# Fitting a minibinder to the helical face of a bacterial FMN reductase-like protein

A protein surface built from helices poses a mixed chemical problem. At this site, nonpolar alanine, leucine and methionine side chains lie among glutamate, aspartate, arginine and lysine. A binder has to cover the nonpolar atoms while leaving each nearby charge either a partner or access to water.

The target is a bacterial NADPH-dependent FMN reductase-like domain-containing protein, and the binder is a minibinder of 71 residues.

Target sequence: MRVMIKIAAINGSLREDSYSAKAIQIAIARIEALGAEVTFLDLRNMTLPFCDGGREYDQYPDVEKLRQTVKEADGLLLATPEYHGSVSGVMKNALDLMSFDELSGKVTGLISVLGGQPNSNALNHLRLIMRWVHGWVIPEQVAIGQAWQAFNEEGKLIDEKLSERFDKFAMSLVENSQKLR

Starting binder sequence: SAEVAALLDQIFSSLEGPEDGVGPALAMLRRDGPKLSVEEVKERARHMLAAMKKHNGSKRDIARLEKVIAQ

Predicted complex (target, then binder):
Amino acid sequence: MRVMIKIAAINGSLREDSYSAKAIQIAIARIEALGAEVTFLDLRNMTLPFCDGGREYDQYPDVEKLRQTVKEADGLLLATPEYHGSVSGVMKNALDLMSFDELSGKVTGLISVLGGQPNSNALNHLRLIMRWVHGWVIPEQVAIGQAWQAFNEEGKLIDEKLSERFDKFAMSLVENSQKLR
Amino acid sequence: SAEVAALLDQIFSSLEGPEDGVGPALAMLRRDGPKLSVEEVKERARHMLAAMKKHNGSKRDIARLEKVIAQ
Repeated sequence: MRVMIKIAAINGSLREDSYSAKAIQIAIARIEALGAEVTFLDLRNMTLPFCDGGREYDQYPDVEKLRQTVKEADGLLLATPEYHGSVSGVMKNALDLMSFDELSGKVTGLISVLGGQPNSNALNHLRLIMRWVHGWVIPEQVAIGQAWQAFNEEGKLIDEKLSERFDKFAMSLVENSQKLR
Repeated sequence: SAEVAALLDQIFSSLEGPEDGVGPALAMLRRDGPKLSVEEVKERARHMLAAMKKHNGSKRDIARLEKVIAQ
């Protein structure tokens, strides 16, 4: 068994400087400080097709990169903006391009961001998706409402209690990835 | 051991800067540290240091932690 924990991280936004990108980097910093290796799958730099229900995407080598990276990881970190009360389309598509081969047994942590009042809609939908593919979603999660005021000019969290939630979230993700791998 | 306890005190005293993402690592080091060897404590400190550098942590705290690890 490897000594170092590997975490694959996916941000469900194609926007430069998205709030979910800021949120996932807050978590990544904590995870890396714990000694885990994080591979960030930046969807902005990948060419992925829409899932068509099939398995073969030979013309899209980034599908294999996505699949192999997640398969090799001990844990999975997902951050999504809430679009229309749910996960982003690009997040759902990335998950749809994978299967039980990559996702079954995968210890997973979830983060959502939105501009309005905090809620758990996108997080609940991600839990339903991950349950269906037999993922192991940790109980800790982060929901950032009113995201436009959650970060300072340097991209760091303003609210100390939110920072503590990220601390507990990162500890849980790394520790459970160690235990269940 | 007295050597491990002194090292832990030095690490905890070194980190005063703004939010650098080391909170979980420090919490676990407080929990586990008395059972660790000097080299195990230093290895955890090196992980914290690398993350602080990558994520633009406090330059003062980085320099302090480098000194502690080098001893």

At the start, the binder's second helix lies against target A33, L34 and M171, and its third helix meets target A29, E32 and G35. Each trial edits the working design, meaning the best design so far, and is compared with it. All structures and binding outcomes here are computed, not measured.

## Trial 1: A25I+K54S

With A25I+K54S, predicted binding comes out far weaker than for the working design. Binder A25, in the second helix, rests against target A33, while binder K54, in the third, forms a salt bridge with target E32. The variant has no reliable placement on the target. Isoleucine may crowd a close fit, and serine cannot supply the positive charge, so either edit could be responsible.

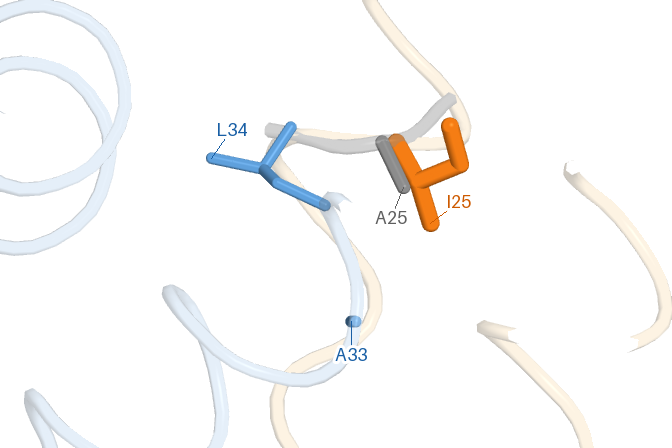
A25I beside target A33 and L34, with the old side chain gray, the new one orange and target residues blue. These views use one predicted model apiece and draw its polar contacts as dashes; the description keeps to bonds found in a majority of the models.

## Trial 2: V22F+A25I

The predicted outcome of V22F+A25I is a large loss of binding. Binder V22, in the loop before the second helix, only grazes target A33, the residue that binder A25 rests on. Both edits add bulk there, and no dependable bound structure emerges. A second loss involving A25I casts suspicion on it, although phenylalanine may contribute.

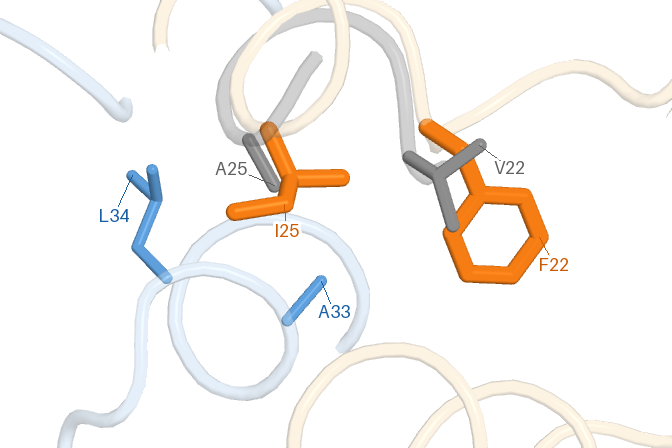
V22F+A25I near target A33 and L34.

## Trial 3: H47Y+K54G

For H47Y+K54G, predicted binding goes down sharply. In the binder's third helix, Y47 keeps the histidine's contact with target G35 and also reaches target M4. G54, however, gives up both the packing and the salt bridge that lysine makes with target E32. Since glycine also tends to destabilize helices, K54G is the likelier cause, though its effect is not isolated.

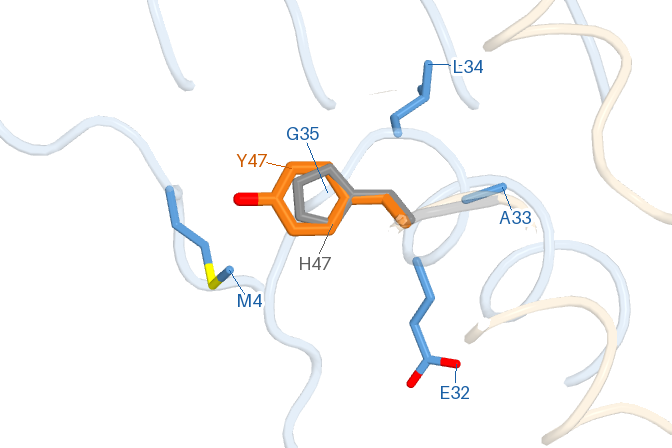
H47Y among target M4, E32, A33, L34 and G35.

## Trial 4: V22L+P24A

The V22L+P24A variant is predicted to bind about as strongly as the working design, and is not kept. Binder L22 grazes target A33 just as valine does. Binder P24, in the second helix, nestles among target R30, L34, D167 and M171. Alanine retains L34 and D167 and adds a backbone hydrogen bond to D167, which may offset the lost packing.

Elsewhere, binder D20 still touches target K156 but loses their salt bridge, and binder A51 loses its packing against target E32.

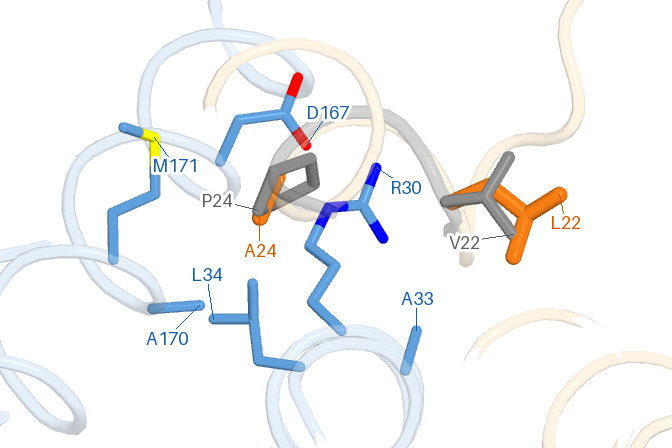
V22L+P24A with target R30, A33, L34, D167 and M171.

## Trial 5: P24R+N56D

With P24R+N56D, computed binding comes out far weaker. Binder P24 gives way to a long, charged arginine, and loop residue N56, only in fleeting contact with target K156, becomes acidic. The complex cannot be modelled with confidence. Arginine may be too large for the space beside target L34 and M171, where alanine is tolerated.

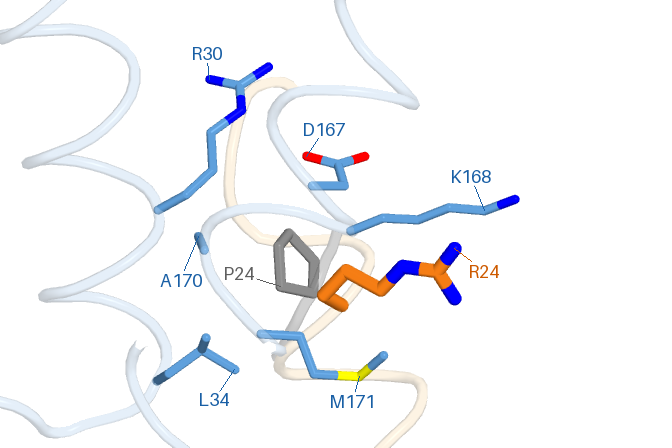
P24R with target R30, L34, D167 and M171.

## Trial 6: G21D+P24Y

The expected outcome of G21D+P24Y is a large loss of binding. Binder loop residue G21 lightly touches target A29, R30 and A33, and the variant's own contacts are uncertain. Tyrosine plausibly overfills the proline's place against target L34 and M171, while aspartate adds charge and restricts the loop's backbone.

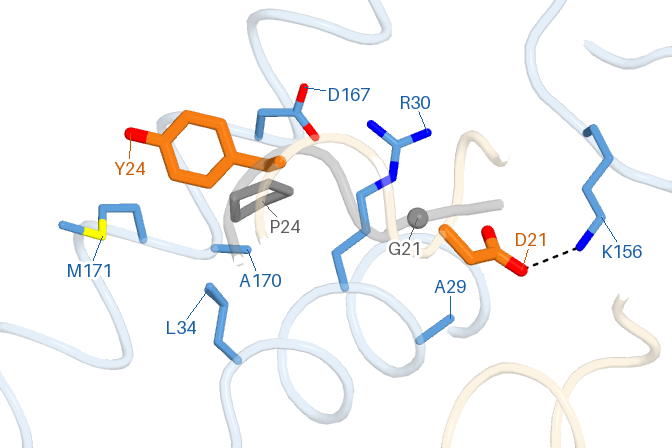
G21D+P24Y near target A29, R30, L34, D167 and M171.

## Trial 7: A25I+K54I

For A25I+K54I, modelled binding falls steeply, and no trustworthy bound arrangement is found. Binder position 25 again presents a branched side chain where alanine meets target A33. At binder position 54, isoleucine offers nonpolar surface but no charge to pair with target E32. Crowding, the missing salt bridge or both could explain the result.

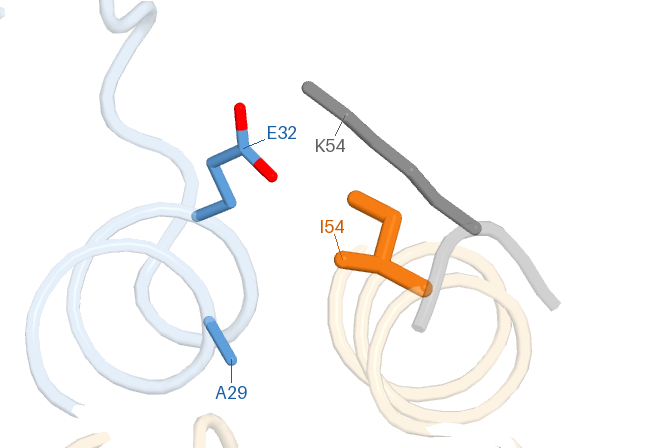
K54I beside target A29 and E32, with the variant laid onto the earlier design's pose.

## Trial 8: P24E+A27V

The P24E+A27V variant is predicted to bind much less strongly than the working design. Binder P24 and A27, about a helical turn apart, both lean on target M171; their replacements cannot be placed reliably. Glutamate would bring a negative charge close to target D167 and to nonpolar surface, a plausible penalty. The effect of valine remains unknown.

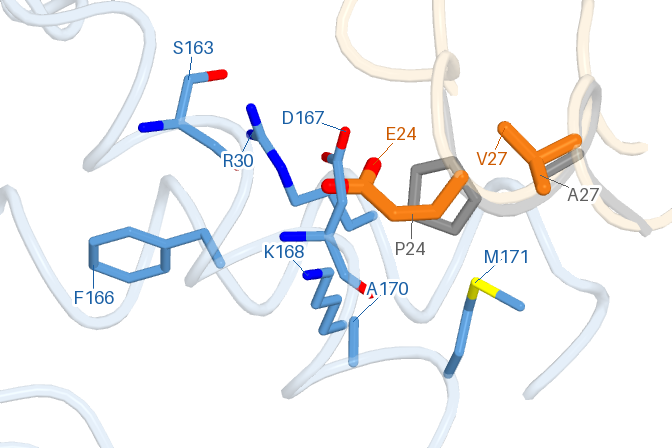
P24E+A27V near target R30, D167 and M171, with the variant laid onto the earlier design's pose.

## Trial 9: E19F+K54R

With E19F+K54R, predicted binding comes out about equal, so the starting sequence remains the working design. Binder loop residue E19 skims target R30, K156 and S163, and phenylalanine skims only K156. Binder R54 preserves both the packing and the salt bridge with target E32, suggesting that either long, positive side chain can serve there.

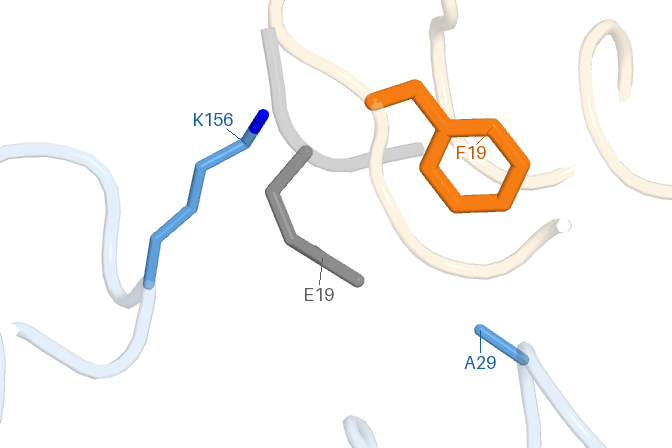
E19F near target A29 and K156, with the old binder laid onto the new pose.

## Trial 10: P24W+H55I

The computed outcome of P24W+H55I is a large loss of binding. Binder H55, in the third helix, lies against target A29 and hydrogen-bonds to target E32, a bond that isoleucine's side chain cannot make. Tryptophan demands far more room than binder P24 occupies beside target L34 and M171. Without a credible model of the complex, both explanations stay open.

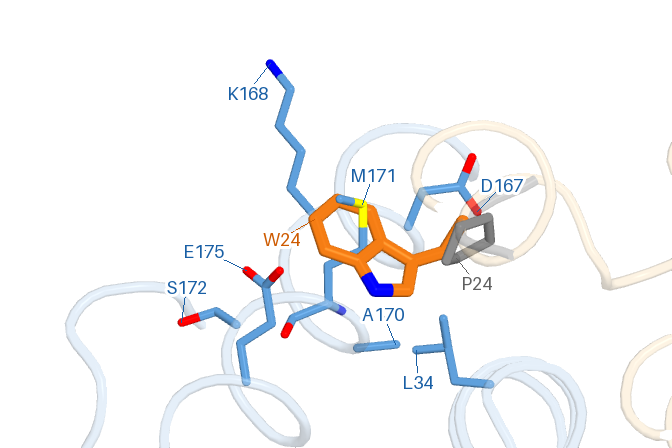
P24W near target L34, D167, M171 and E175, with the variant laid onto the earlier design's pose.

## Trial 11: D20K+G21L

For D20K+G21L, predicted binding goes up, and both loop edits enter the working design. Binder D20 loses its salt bridge with target K156, and lysine only brushes target R30, E160, S163 and D167. Binder L21, like glycine, makes slight contact with target A29, R30 and A33.

These contacts do not explain the gain. A positive charge may suit the acidic target residues E160 and D167, or leucine may steady the loop.

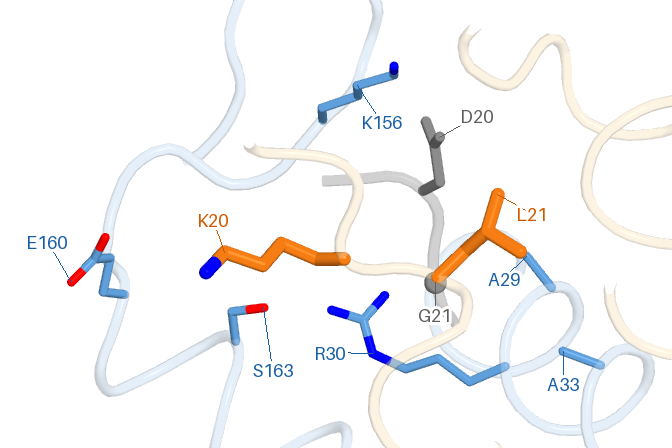
D20K+G21L with target A29, R30, A33, K156, E160 and S163.

## Trial 12: M48F+A51P

The M48F+A51P variant is expected to bind far less strongly than the new working design. In the binder's third helix, M48 scarcely reaches target A33, whereas A51 sits against target E32 and A33. The variant finds no convincing position. Proline lacks the backbone NH needed within a helix and may distort this one, while phenylalanine may add crowding.

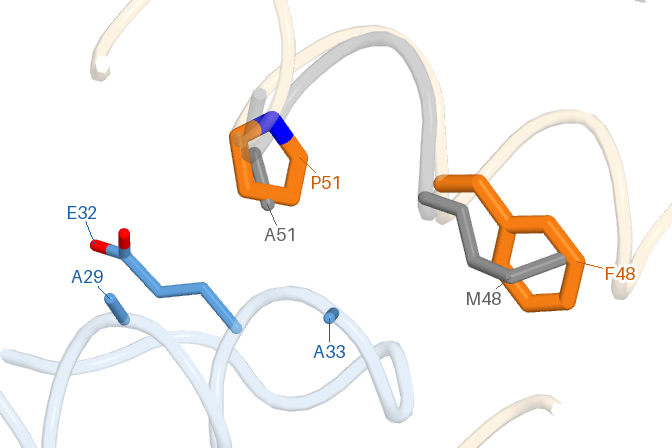
M48F+A51P beside target A29, E32 and A33.

## Trial 13: L21Y+A51R

With L21Y+A51R, modelled binding comes out far weaker, and the new contacts cannot be assigned. Binder L21 and A51 both lie near target A33, and both grow larger. Arginine could in principle pair with target E32, but the close approach of alanine suggests too little room. Tyrosine may share the responsibility.

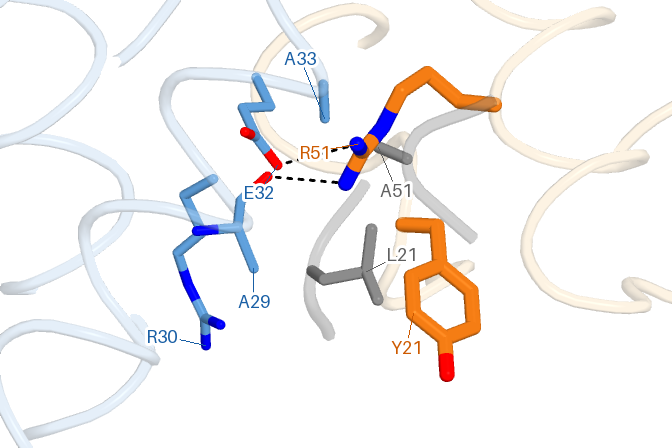
L21Y+A51R with target A29, R30, E32 and A33.

## Trial 14: A27I+M28Y

The predicted outcome of A27I+M28Y is a gain in binding, and both second-helix edits are carried forward. Binder I27 keeps alanine's contact with target M171 using a larger nonpolar side chain. Binder M28 lies against target L34, M171 and E175; tyrosine still covers L34 and M171 and now hydrogen-bonds to E175. A ring tipped with a hydroxyl seems well matched to a nonpolar patch edged by a carboxylate, though neither edit can be credited alone.

Elsewhere, binder L21 settles against target A29, binder A25 eases away from target A33, and binder R31 loses its salt bridge with target E175.

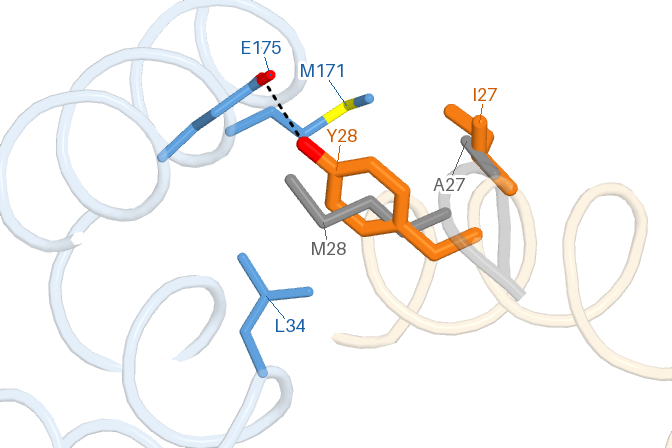
A27I+M28Y beside target L34, M171 and E175.

## Trial 15: K20R+H47L

For K20R+H47L, predicted binding goes down. In the updated working design, binder K20 forms a salt bridge with target E160. Arginine keeps it, adds packing there and also pairs with target D167, while binder L47 retains contact with target G35.

The local contacts thus fail to explain the loss. However, binder L21 no longer rests on target A29, nor binder A51 on target E32, so a small shift may cost more than the added ion pair provides.

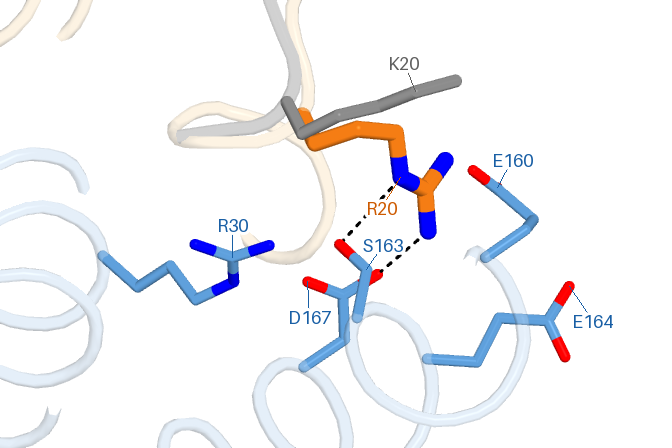
K20R among target R30, E160, S163, E164 and D167.

## Trial 16: E19D+A25D

The E19D+A25D variant is computed to bind far less strongly, with no well-defined complex. Binder E19 now forms a salt bridge with target K156, which the shorter aspartate may struggle to reach. Binder A25 lies just within touch of target A33 and L34, where a carboxylate could lose water without gaining a partner.

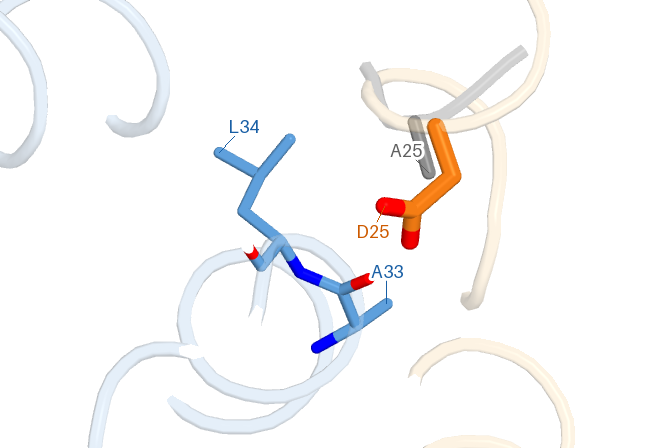
A25D beside target A33 and L34, with the variant laid onto the earlier design's pose.

## Trial 17: K20Q+M48Y

With K20Q+M48Y, predicted binding comes out far weaker, and the binder's placement is uncertain. Glutamine removes the charge that binder K20 offers target E160. Binder M48 hardly touches target A33, so tyrosine might instead disturb the binder's own packing. Both aromatic replacements of M48 accompany large losses, but neither is tested alone.

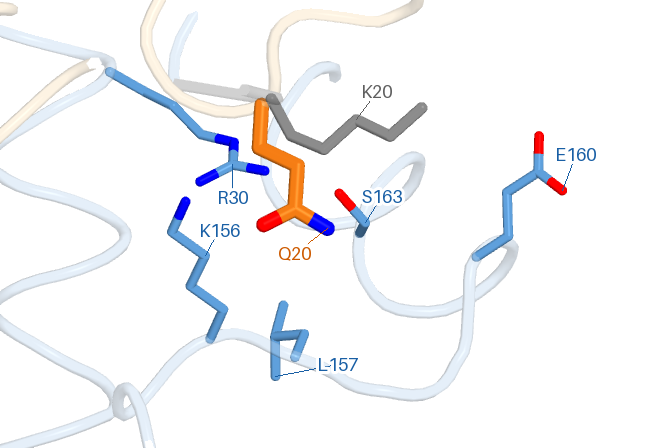
K20Q near target R30, K156, E160 and S163.

## Trial 18: Y28H+A51G

The modelled outcome of Y28H+A51G is a large loss of binding, with no reliable new contacts to inspect. Histidine is shorter and more polar than binder Y28, and may fail to cover target L34 and M171 while reaching target E175. Glycine removes the methyl group that binder A51 sets against target E32 and A33, and may loosen the helix.

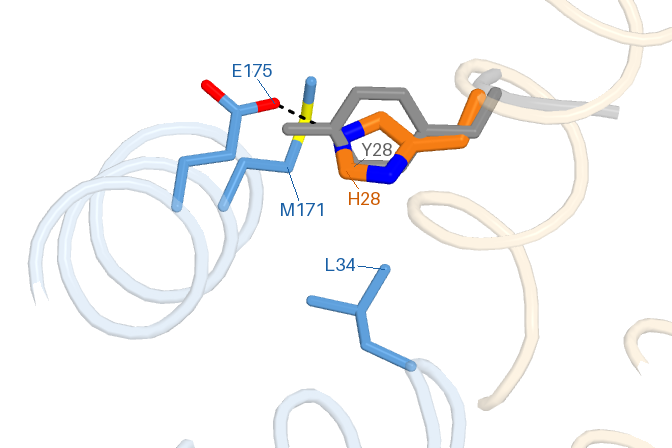
Y28H beside target L34, M171 and E175.

## What the target asks of a binder

The best design overall comes from trial 14 and carries D20K+G21L+A27I+M28Y. Its predicted binding is far stronger than that of the starting design, and its interface is modelled with confidence.

Final binder sequence: SAEVAALLDQIFSSLEGPEKLVGPALIYLRRDGPKLSVEEVKERARHMLAAMKKHNGSKRDIARLEKVIAQ

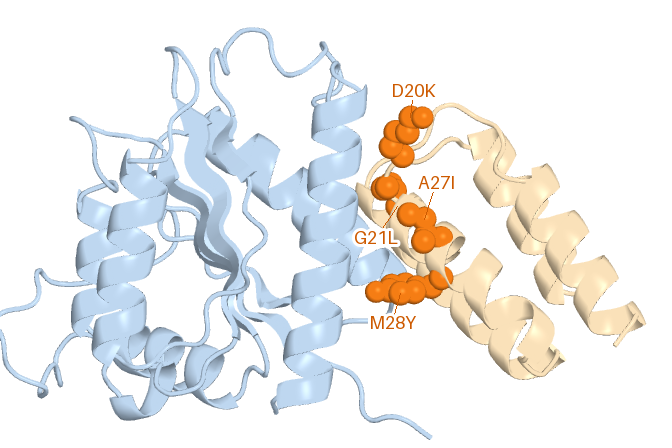
The whole final complex, with the target pale blue, the binder pale orange and the side chains that differ from the start as orange spheres.

The predictions favor covering target L34 and M171 from the binder's second helix, with a compact residue at 24, a nonpolar one such as isoleucine at 27, and tyrosine at 28 to reach target E175. In the preceding loop, they favor binder K20 opposite target E160 together with binder L21 against target A29. Binder E19 pairs with target K156 in the final model, although an earlier design tolerates its replacement.

On the third helix, the favored arrangement keeps binder H47 against target G35 and binder A51 against target E32 and A33. Target E32 also receives a positive charge from lysine or arginine at binder position 54 and a hydrogen bond from binder H55.

The predictions argue against large or charged residues at binder position 24, isoleucine or aspartate at 25, aromatic rings at 48, proline, arginine or glycine at 51, and loss of the charge at 54. Because every edit comes paired with another, these preferences are inferences, firmest where several trials agree. Taken together, they favor small side chains where the helices approach closely, added bulk where it can lie across nonpolar surface, and complementary polar groups around the edge.